# Substitutions in a minibinder against U three protein 23

The target is U three protein 23 from Mucorineae, possibly a single domain of it.

Target sequence: MTKASRTNKKIVHSYCIGFGFRPPFQVVTDGEFCKKALEKKIYVKDAIPELVGEKVKIVVTECILKDIKDKGHDFTSALILAQKFDVRKCPHKEEKVSAYQCIRELVGTENKDHYFVASQNPKLRDRMRKVPGVPILYVNVKHQGLGLEPMTDRSKASFKSHEEQKMKPLDKDTARLKRKLIEEEQQKRKQEARPMAKKRKVKGVNPLAMKKKKKTPPPPKKNKQ

Starting binder: GDEEERREYYRRRERREEILAEIEMLYMILRDIEAEPDYGSAEARRQMRQIIRAIMRLLRELQ

Co-folded model of the target and the binder:
Amino acid sequence: MTKASRTNKKIVHSYCIGFGFRPPFQVVTDGEFCKKALEKKIYVKDAIPELVGEKVKIVVTECILKDIKDKGHDFTSALILAQKFDVRKCPHKEEKVSAYQCIRELVGTENKDHYFVASQNPKLRDRMRKVPGVPILYVNVKHQGLGLEPMTDRSKASFKSHEEQKMKPLDKDTARLKRKLIEEEQQKRKQEARPMAKKRKVKGVNPLAMKKKKKTPPPPKKNKQ
Amino acid sequence: GDEEERREYYRRRERREEILAEIEMLYMILRDIEAEPDYGSAEARRQMRQIIRAIMRLLRELQ
């Protein structure tokens, strides 16, 4: 298990204890995410569960499918892929709306249904960061893999209030772990310690990048990805 | 200038790599459909035709 994989699992765990996410996780996505993943040879049905460490259901709505179809021939591959996901109902029965608007409405103001949002659209990602409790997945083009955004300050702030209201008996171990983390954070603040991630700056190259198999090693005309 | 030409060359090469990746992924999906028990159904045939047309379009884009 890589360091990045351990970090992603910690982020997912925080959503589970703070907001009540439970597997299988629901991952709503859009055409831009599907398209970029295909362009980078990422099979999302395998890559998303591997990243989050649990079973997922990748979902789209009829609005999202129509939005992909309306983008034309360049998005035919994304449409083919998305048509094989779970299609969920949305309230847009007469007039379909954009994928952006439909996902915003599915998530709402509190993300009560506990969606992960997988999107390459920067406007959607910006909007979802403003909603507490929304894990955001994206294609990390430089590392040819999926990324999971860390929790926003809004999610962390809501996390404290939300947990106090939604603590359940089956979360006893989770509550104990949270207390330990708070104590460790207070000790770290006394020590002025920085998170270990700063000390372990790994250059952006994935060890599995297989540089020798890519057409990038000779200098003059080739870029690496 | 020379810098702009070099950047455009690498953009075109990256685009070619992306198109090839899409074709490969579509081919994987095609094989998955062929492996399903209902591969002979009207729906499976429609999906396979859609995939084949998408692959052919992408191949033309490489030229």

Every structure and binding effect described here is computed, not measured.

## 1. Positions 18 and 50

With alanine in place of Glu18 and tryptophan in place of Gln50, the binder is predicted to bind better. On its second helix, Gln50 reached only the target's Ile80, whereas the broad tryptophan ring also covers Thr76, Leu79 and Gln83. On its first helix, Ala18 gives up salt bridges to the target's Lys36 and Lys40 but rests against Glu39 without a competing negative charge. Either substitution could explain the gain, and this variant becomes the working design.

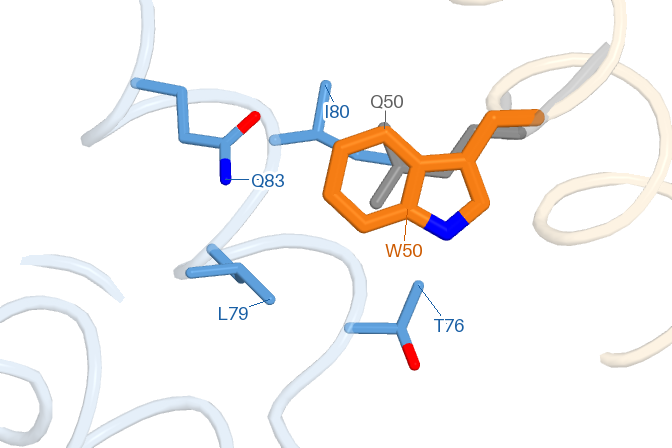
Tryptophan in place of Gln50 beside the target's Thr76, Leu79, Ile80 and Gln83, with the old side chain gray, the new one orange and target residues blue. In every panel, a dashed line is a polar contact in that particular model; some don't hold up in repeat predictions, and the text doesn't count them.

## 2. Positions 24 and 28

Arginine in place of Glu24 and glutamine in place of Met28 make predicted binding far worse, leaving no reliable model of the complex. Glu24 formed a salt bridge with the target's Lys41, which arginine would be expected to repel. Glutamine also makes a more polar neighbor for the target's Tyr43. Both are set aside.

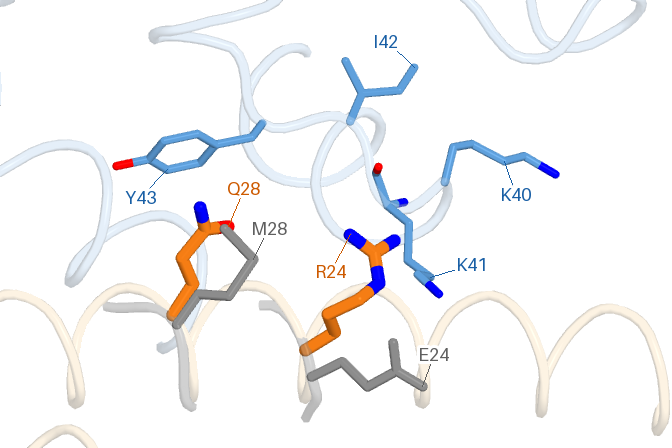
Arginine at 24 and glutamine at 28, overlaid on the earlier pose near target residues Lys40 to Tyr43.

## 3. Positions 14 and 21

A variant with glutamine in place of Glu14 and tyrosine in place of Ala21 is predicted to bind worse. Position 14 loses only a faint contact with the target's Lys40. Tyr21 trades contact with the target's Glu39 for Leu38 and hydrogen-bonds to the backbone of Tyr43, but the binder shifts, and its Glu22 loses a salt bridge to the target's Lys35. The ring may be too bulky for the original fit. The working design stands.

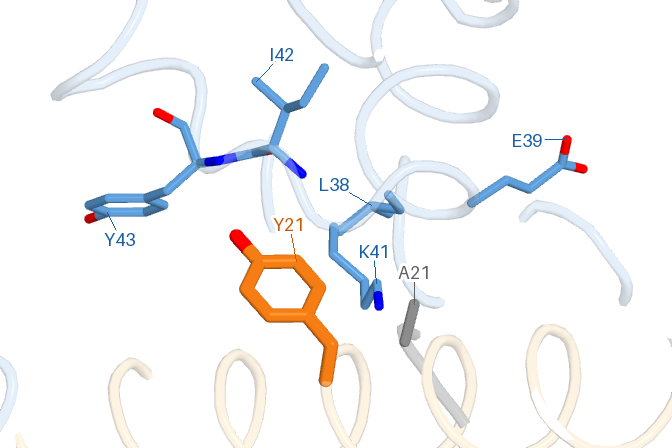
Tyrosine in place of Ala21 among the target's Leu38, Glu39, Lys41, Ile42 and Tyr43.

## 4. Positions 29, 36, 57 and 61

Leucine in place of Ile29, serine in place of Glu36, and methionines in place of Arg57 and Glu61 give far worse predicted binding. The binder cannot be placed with confidence, so only the old contacts offer clues. Ile29 sat against the target's Ile80 and Leu81, where a differently branched side chain may fit poorly. Glu36 paired with the target's Lys84, Arg57 lay against His73, and Glu61 was near Asp74. None of the substitutions is kept.

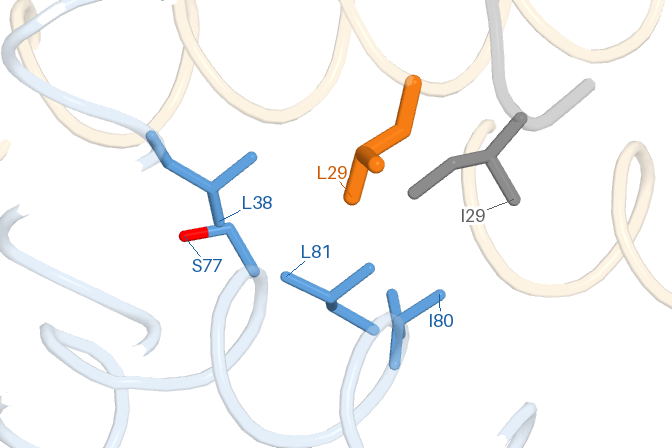
Leucine in place of Ile29 near the target's Leu38, Ser77, Ile80 and Leu81.

## 5. Positions 3, 21, 22 and 32

This variant has proline in place of Glu3, glycine in place of Ala21, glutamine in place of Glu22 and glutamate in place of Asp32, and it is predicted to bind better. Gln22 loses the salt bridge to the target's Lys35 but keeps its hydrogen bond to Ser77 and no longer puts a negative charge beside Glu39. The longer Glu32 lies against the target's Tyr43 while retaining a hydrogen bond to it. Gly21 only grazes the target, and Pro3 makes no lasting contact. Charge relief and added packing are plausible causes, though neither is isolated. All four enter the working design.

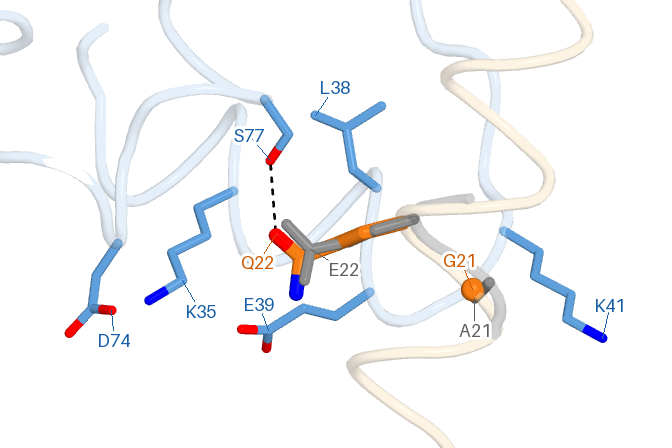
Glutamine at 22 and glycine at 21 with the target's Lys35, Leu38, Glu39, Lys41 and Ser77.

## 6. Positions 21, 22, 24 and 28

Predicted binding is far worse with leucines in place of Gly21 and Gln22, alanine in place of Glu24 and lysine in place of Met28. No dependable pose emerges. The new side chains cannot supply the hydrogen bond to the target's Ser77 or the salt bridge to Lys41, and Leu21 may crowd the interface. The variant is dropped.

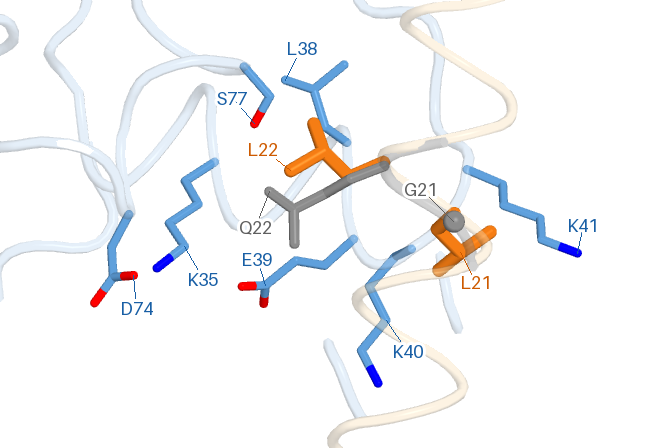
Leucines at 21 and 22, overlaid on the earlier pose near the target's Leu38, Glu39, Lys41 and Ser77.

## 7. Positions 24 and 47

With aspartate in place of Glu24 and glutamate in place of Gln47, the binder is predicted to bind far worse, and its placement is uncertain. Aspartate preserves the charge facing the target's Lys41, while Gln47 only brushed the target's Lys84. These contacts do not explain so large a loss. Neither substitution is adopted.

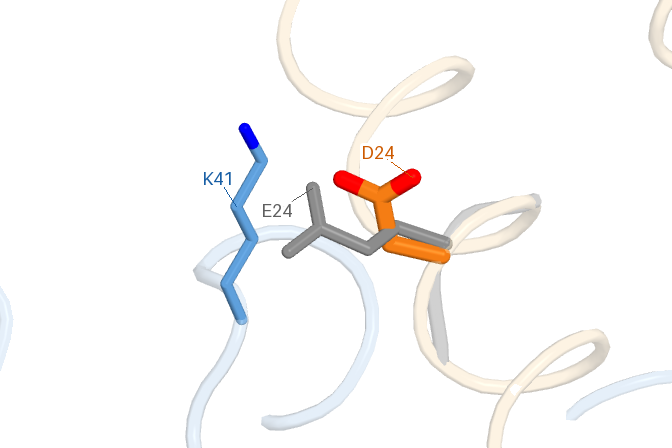
Aspartate in place of Glu24, overlaid on the earlier pose beside the target's Lys41.

## 8. Positions 24 and 26

Pairing aspartate in place of Glu24 with asparagine in place of Leu26 also gives far worse predicted binding, without a trustworthy pose. Leu26 rested on the target's Ser77 and Ile80, and a polar amide probably covers that isoleucine poorly. The working design is unchanged.

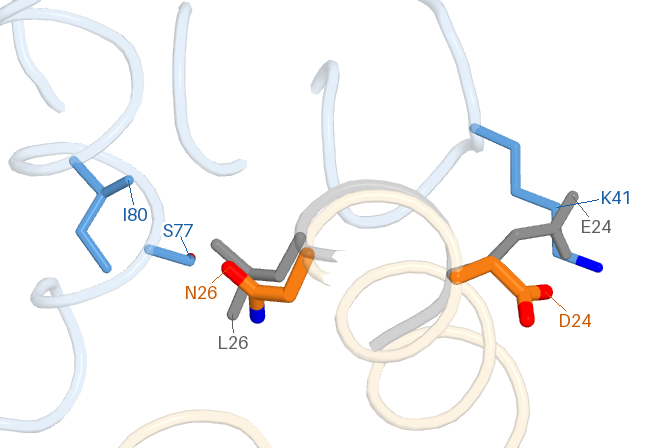
Aspartate at 24 and asparagine at 26, overlaid on the earlier pose with the target's Lys41, Ser77 and Ile80.

## 9. Positions 24 and 39

Aspartate in place of Glu24, now with alanine in place of Tyr39, leaves predicted binding about the same. Asp24 keeps both the packing and the salt bridge with the target's Lys41, and the binder's loop position 39 has no stable contact either way. The shorter acid thus appears tolerable, which points to Glu47 and Asn26, alone or combined with it, in the previous two losses. This variant is not carried forward.

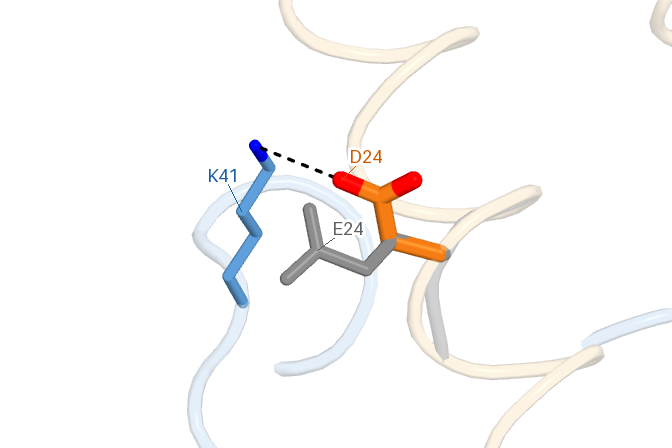
Aspartate in place of Glu24 next to the target's Lys41.

## 10. Positions 22, 28, 29 and 51

Glycine in place of Gln22, proline in place of Ile29, and tyrosines in place of Met28 and Ile51 are together predicted to bind far worse. No convincing complex is found. Glycine removes the side chain that bonded to the target's Ser77, proline tends to break a helix, and the tyrosines may be oversized against the target's Tyr43 and Ile80. All are discarded.

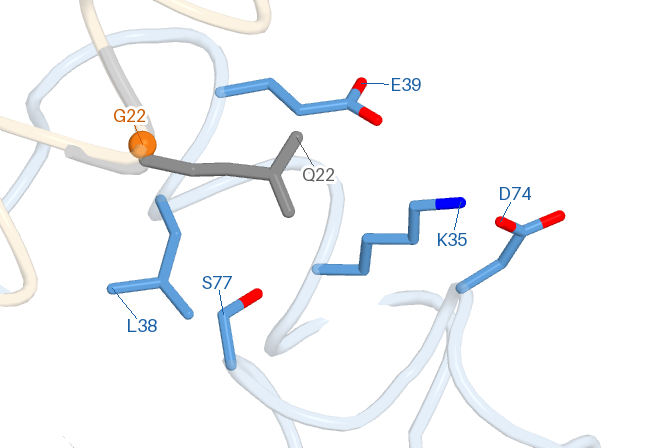
Glycine in place of Gln22, overlaid on the earlier pose near the target's Leu38, Glu39 and Ser77.

## 11. Positions 17, 18, 26 and 61

The prediction is far worse for glutamine in place of Glu17, isoleucine in place of Ala18, methionine in place of Leu26 and phenylalanine in place of Glu61. The pose is unresolved. Branched Ile18 might fit badly against the target's Glu39, which Glu17 only skimmed, and flexible Met26 might cover Ile80 less snugly. The contacts single out no cause, and the working design stays.

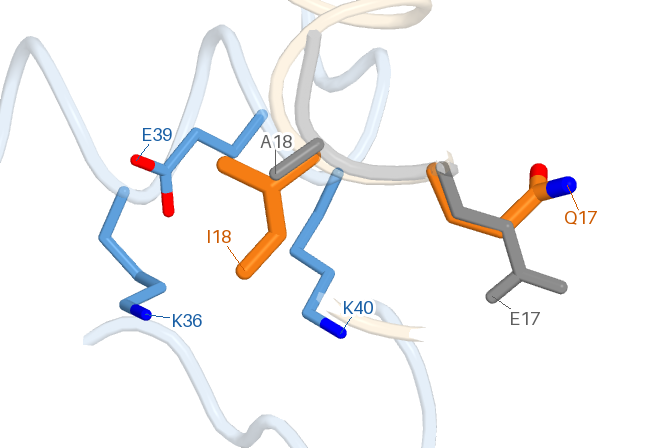
Isoleucine at 18 and glutamine at 17, overlaid on the earlier pose by the target's Lys36, Glu39 and Lys40.

## 12. Positions 28 and 61

Leucine in place of Met28 and glutamine in place of Glu61 make little difference to predicted binding. Leucine takes over the packing against the target's Tyr43, suggesting that another medium-sized hydrophobic residue can serve. Gln61 removes a like charge near the target's Asp74, with no evident benefit. Neither is retained.

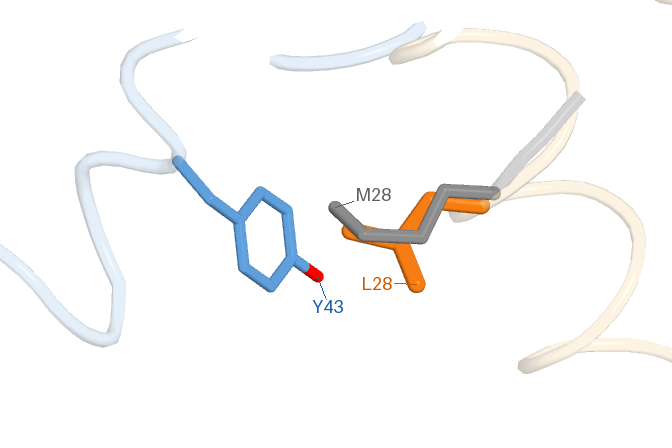
Leucine in place of Met28 against the target's Tyr43.

## 13. Positions 24 and 47

With glutamine in place of Glu24 and glycine in place of Gln47, the variant is predicted to bind far worse and has no credible pose. Neutral glutamine cannot form the salt bridge to the target's Lys41, and glycine may loosen the binder's second helix near the target's Lys84. The pair is rejected.

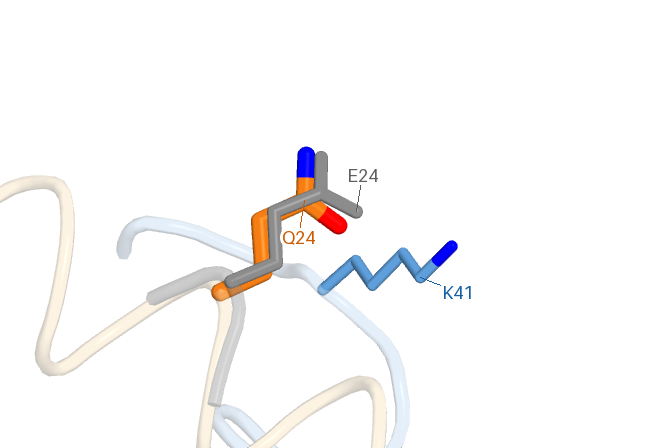
Glutamine in place of Glu24, overlaid on the earlier pose beside the target's Lys41.

## 14. Positions 6 and 33

Predicted binding holds roughly steady with serine in place of Arg6 and valine in place of Ile33. Position 6 makes no persistent contact, and valine, like isoleucine, just reaches the target's Lys84. That lysine gains a salt bridge from the binder's Glu36 and a hydrogen bond from Gln47, without a net gain. The working design remains.

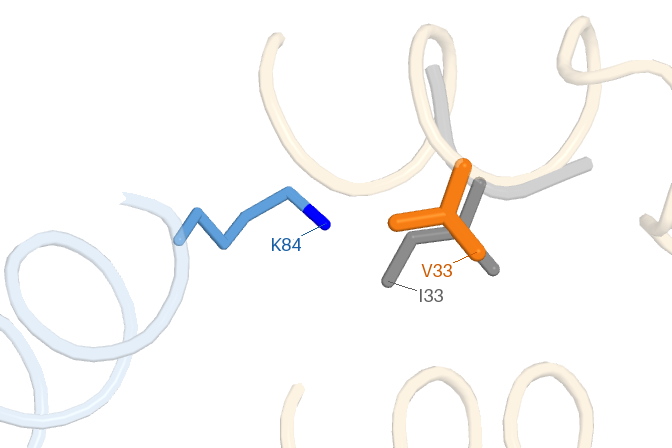
Valine in place of Ile33 near the target's Lys84.

## 15. Positions 14, 22, 47 and 51

Arginine in place of Glu14, glutamate in place of Gln22, methionine in place of Gln47 and phenylalanine in place of Ile51 yield far worse predicted binding, with no settled pose. Arg14 would bring positive charge toward the target's Lys40, and Phe51 may crowd Ile80. Glu22 restores an acid beside the target's Glu39, but earlier designs docked with it, so it is unlikely to be the whole cause. None is kept.

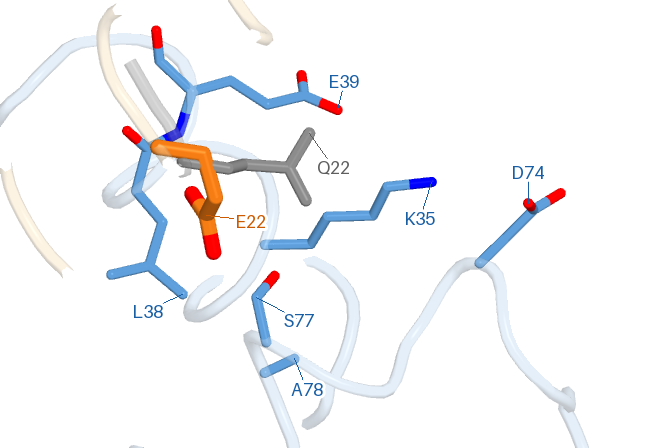
Glutamate in place of Gln22, overlaid on the earlier pose near the target's Lys35, Glu39 and Ser77.

## 16. Positions 22, 24, 29 and 47

A binder with tyrosines in place of Gln22 and Glu24, leucine in place of Ile29 and glutamate in place of Gln47 is predicted to bind far worse. Its position on the target is unclear. The rings would add bulk near the target's Leu38 and forfeit the salt bridge to Lys41, while Leu29 and Glu47 each appeared in an earlier large loss. It too is set aside.

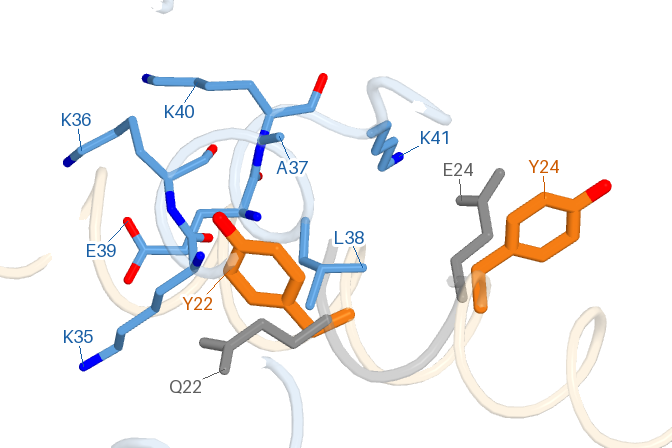
Tyrosines at 22 and 24, overlaid on the earlier pose along target residues Lys35 to Lys41.

## The resulting design

The best design is variant 5, which carries Pro3, Ala18, Gly21, Gln22, Glu32 and Trp50. It is predicted to bind far better than the starting binder, with a confidently modelled interface.

Final binder: GDPEERREYYRRRERREAILGQIEMLYMILREIEAEPDYGSAEARRQMRWIIRAIMRLLRELQ

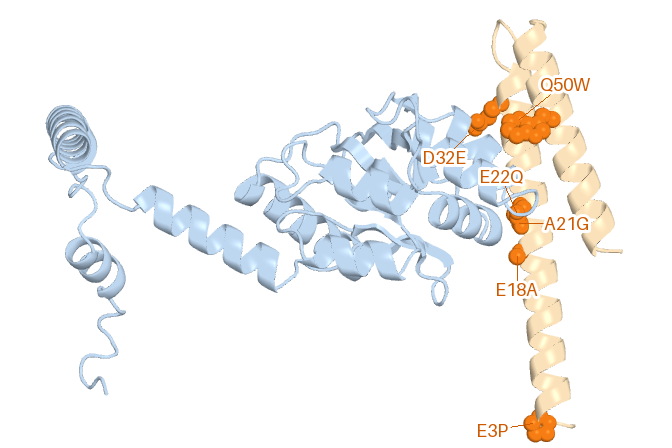
The whole final complex, with the target pale blue, the binder pale orange and side chains that differ from the start as orange spheres.

## What the target wants

The predictions favor hydrophobic cover for the target's Ile80, supplied by the binder's Leu26, Ile29, Ile51 and a broad Trp50. The binder's Met25 lies against the target's Leu38, Lys41 and Tyr43. That tyrosine is also met by methionine or leucine at 28 and a hydrogen-bonding glutamate at 32.

They also favor an acid at binder position 24 for the target's Lys41, small residues at 18 and 21, and neutral glutamine at 22, which bonds to the target's Ser77 without repelling Glu39.

Substitutions to avoid include bulk at 21, loss of the acid at 24, a polar residue at 26 and aromatic rings at 51. Replacing Ile29 or Gln47 also always accompanies a large predicted loss, though Gln47's light contact does not explain why. Because every variant combines substitutions, these preferences remain inferences.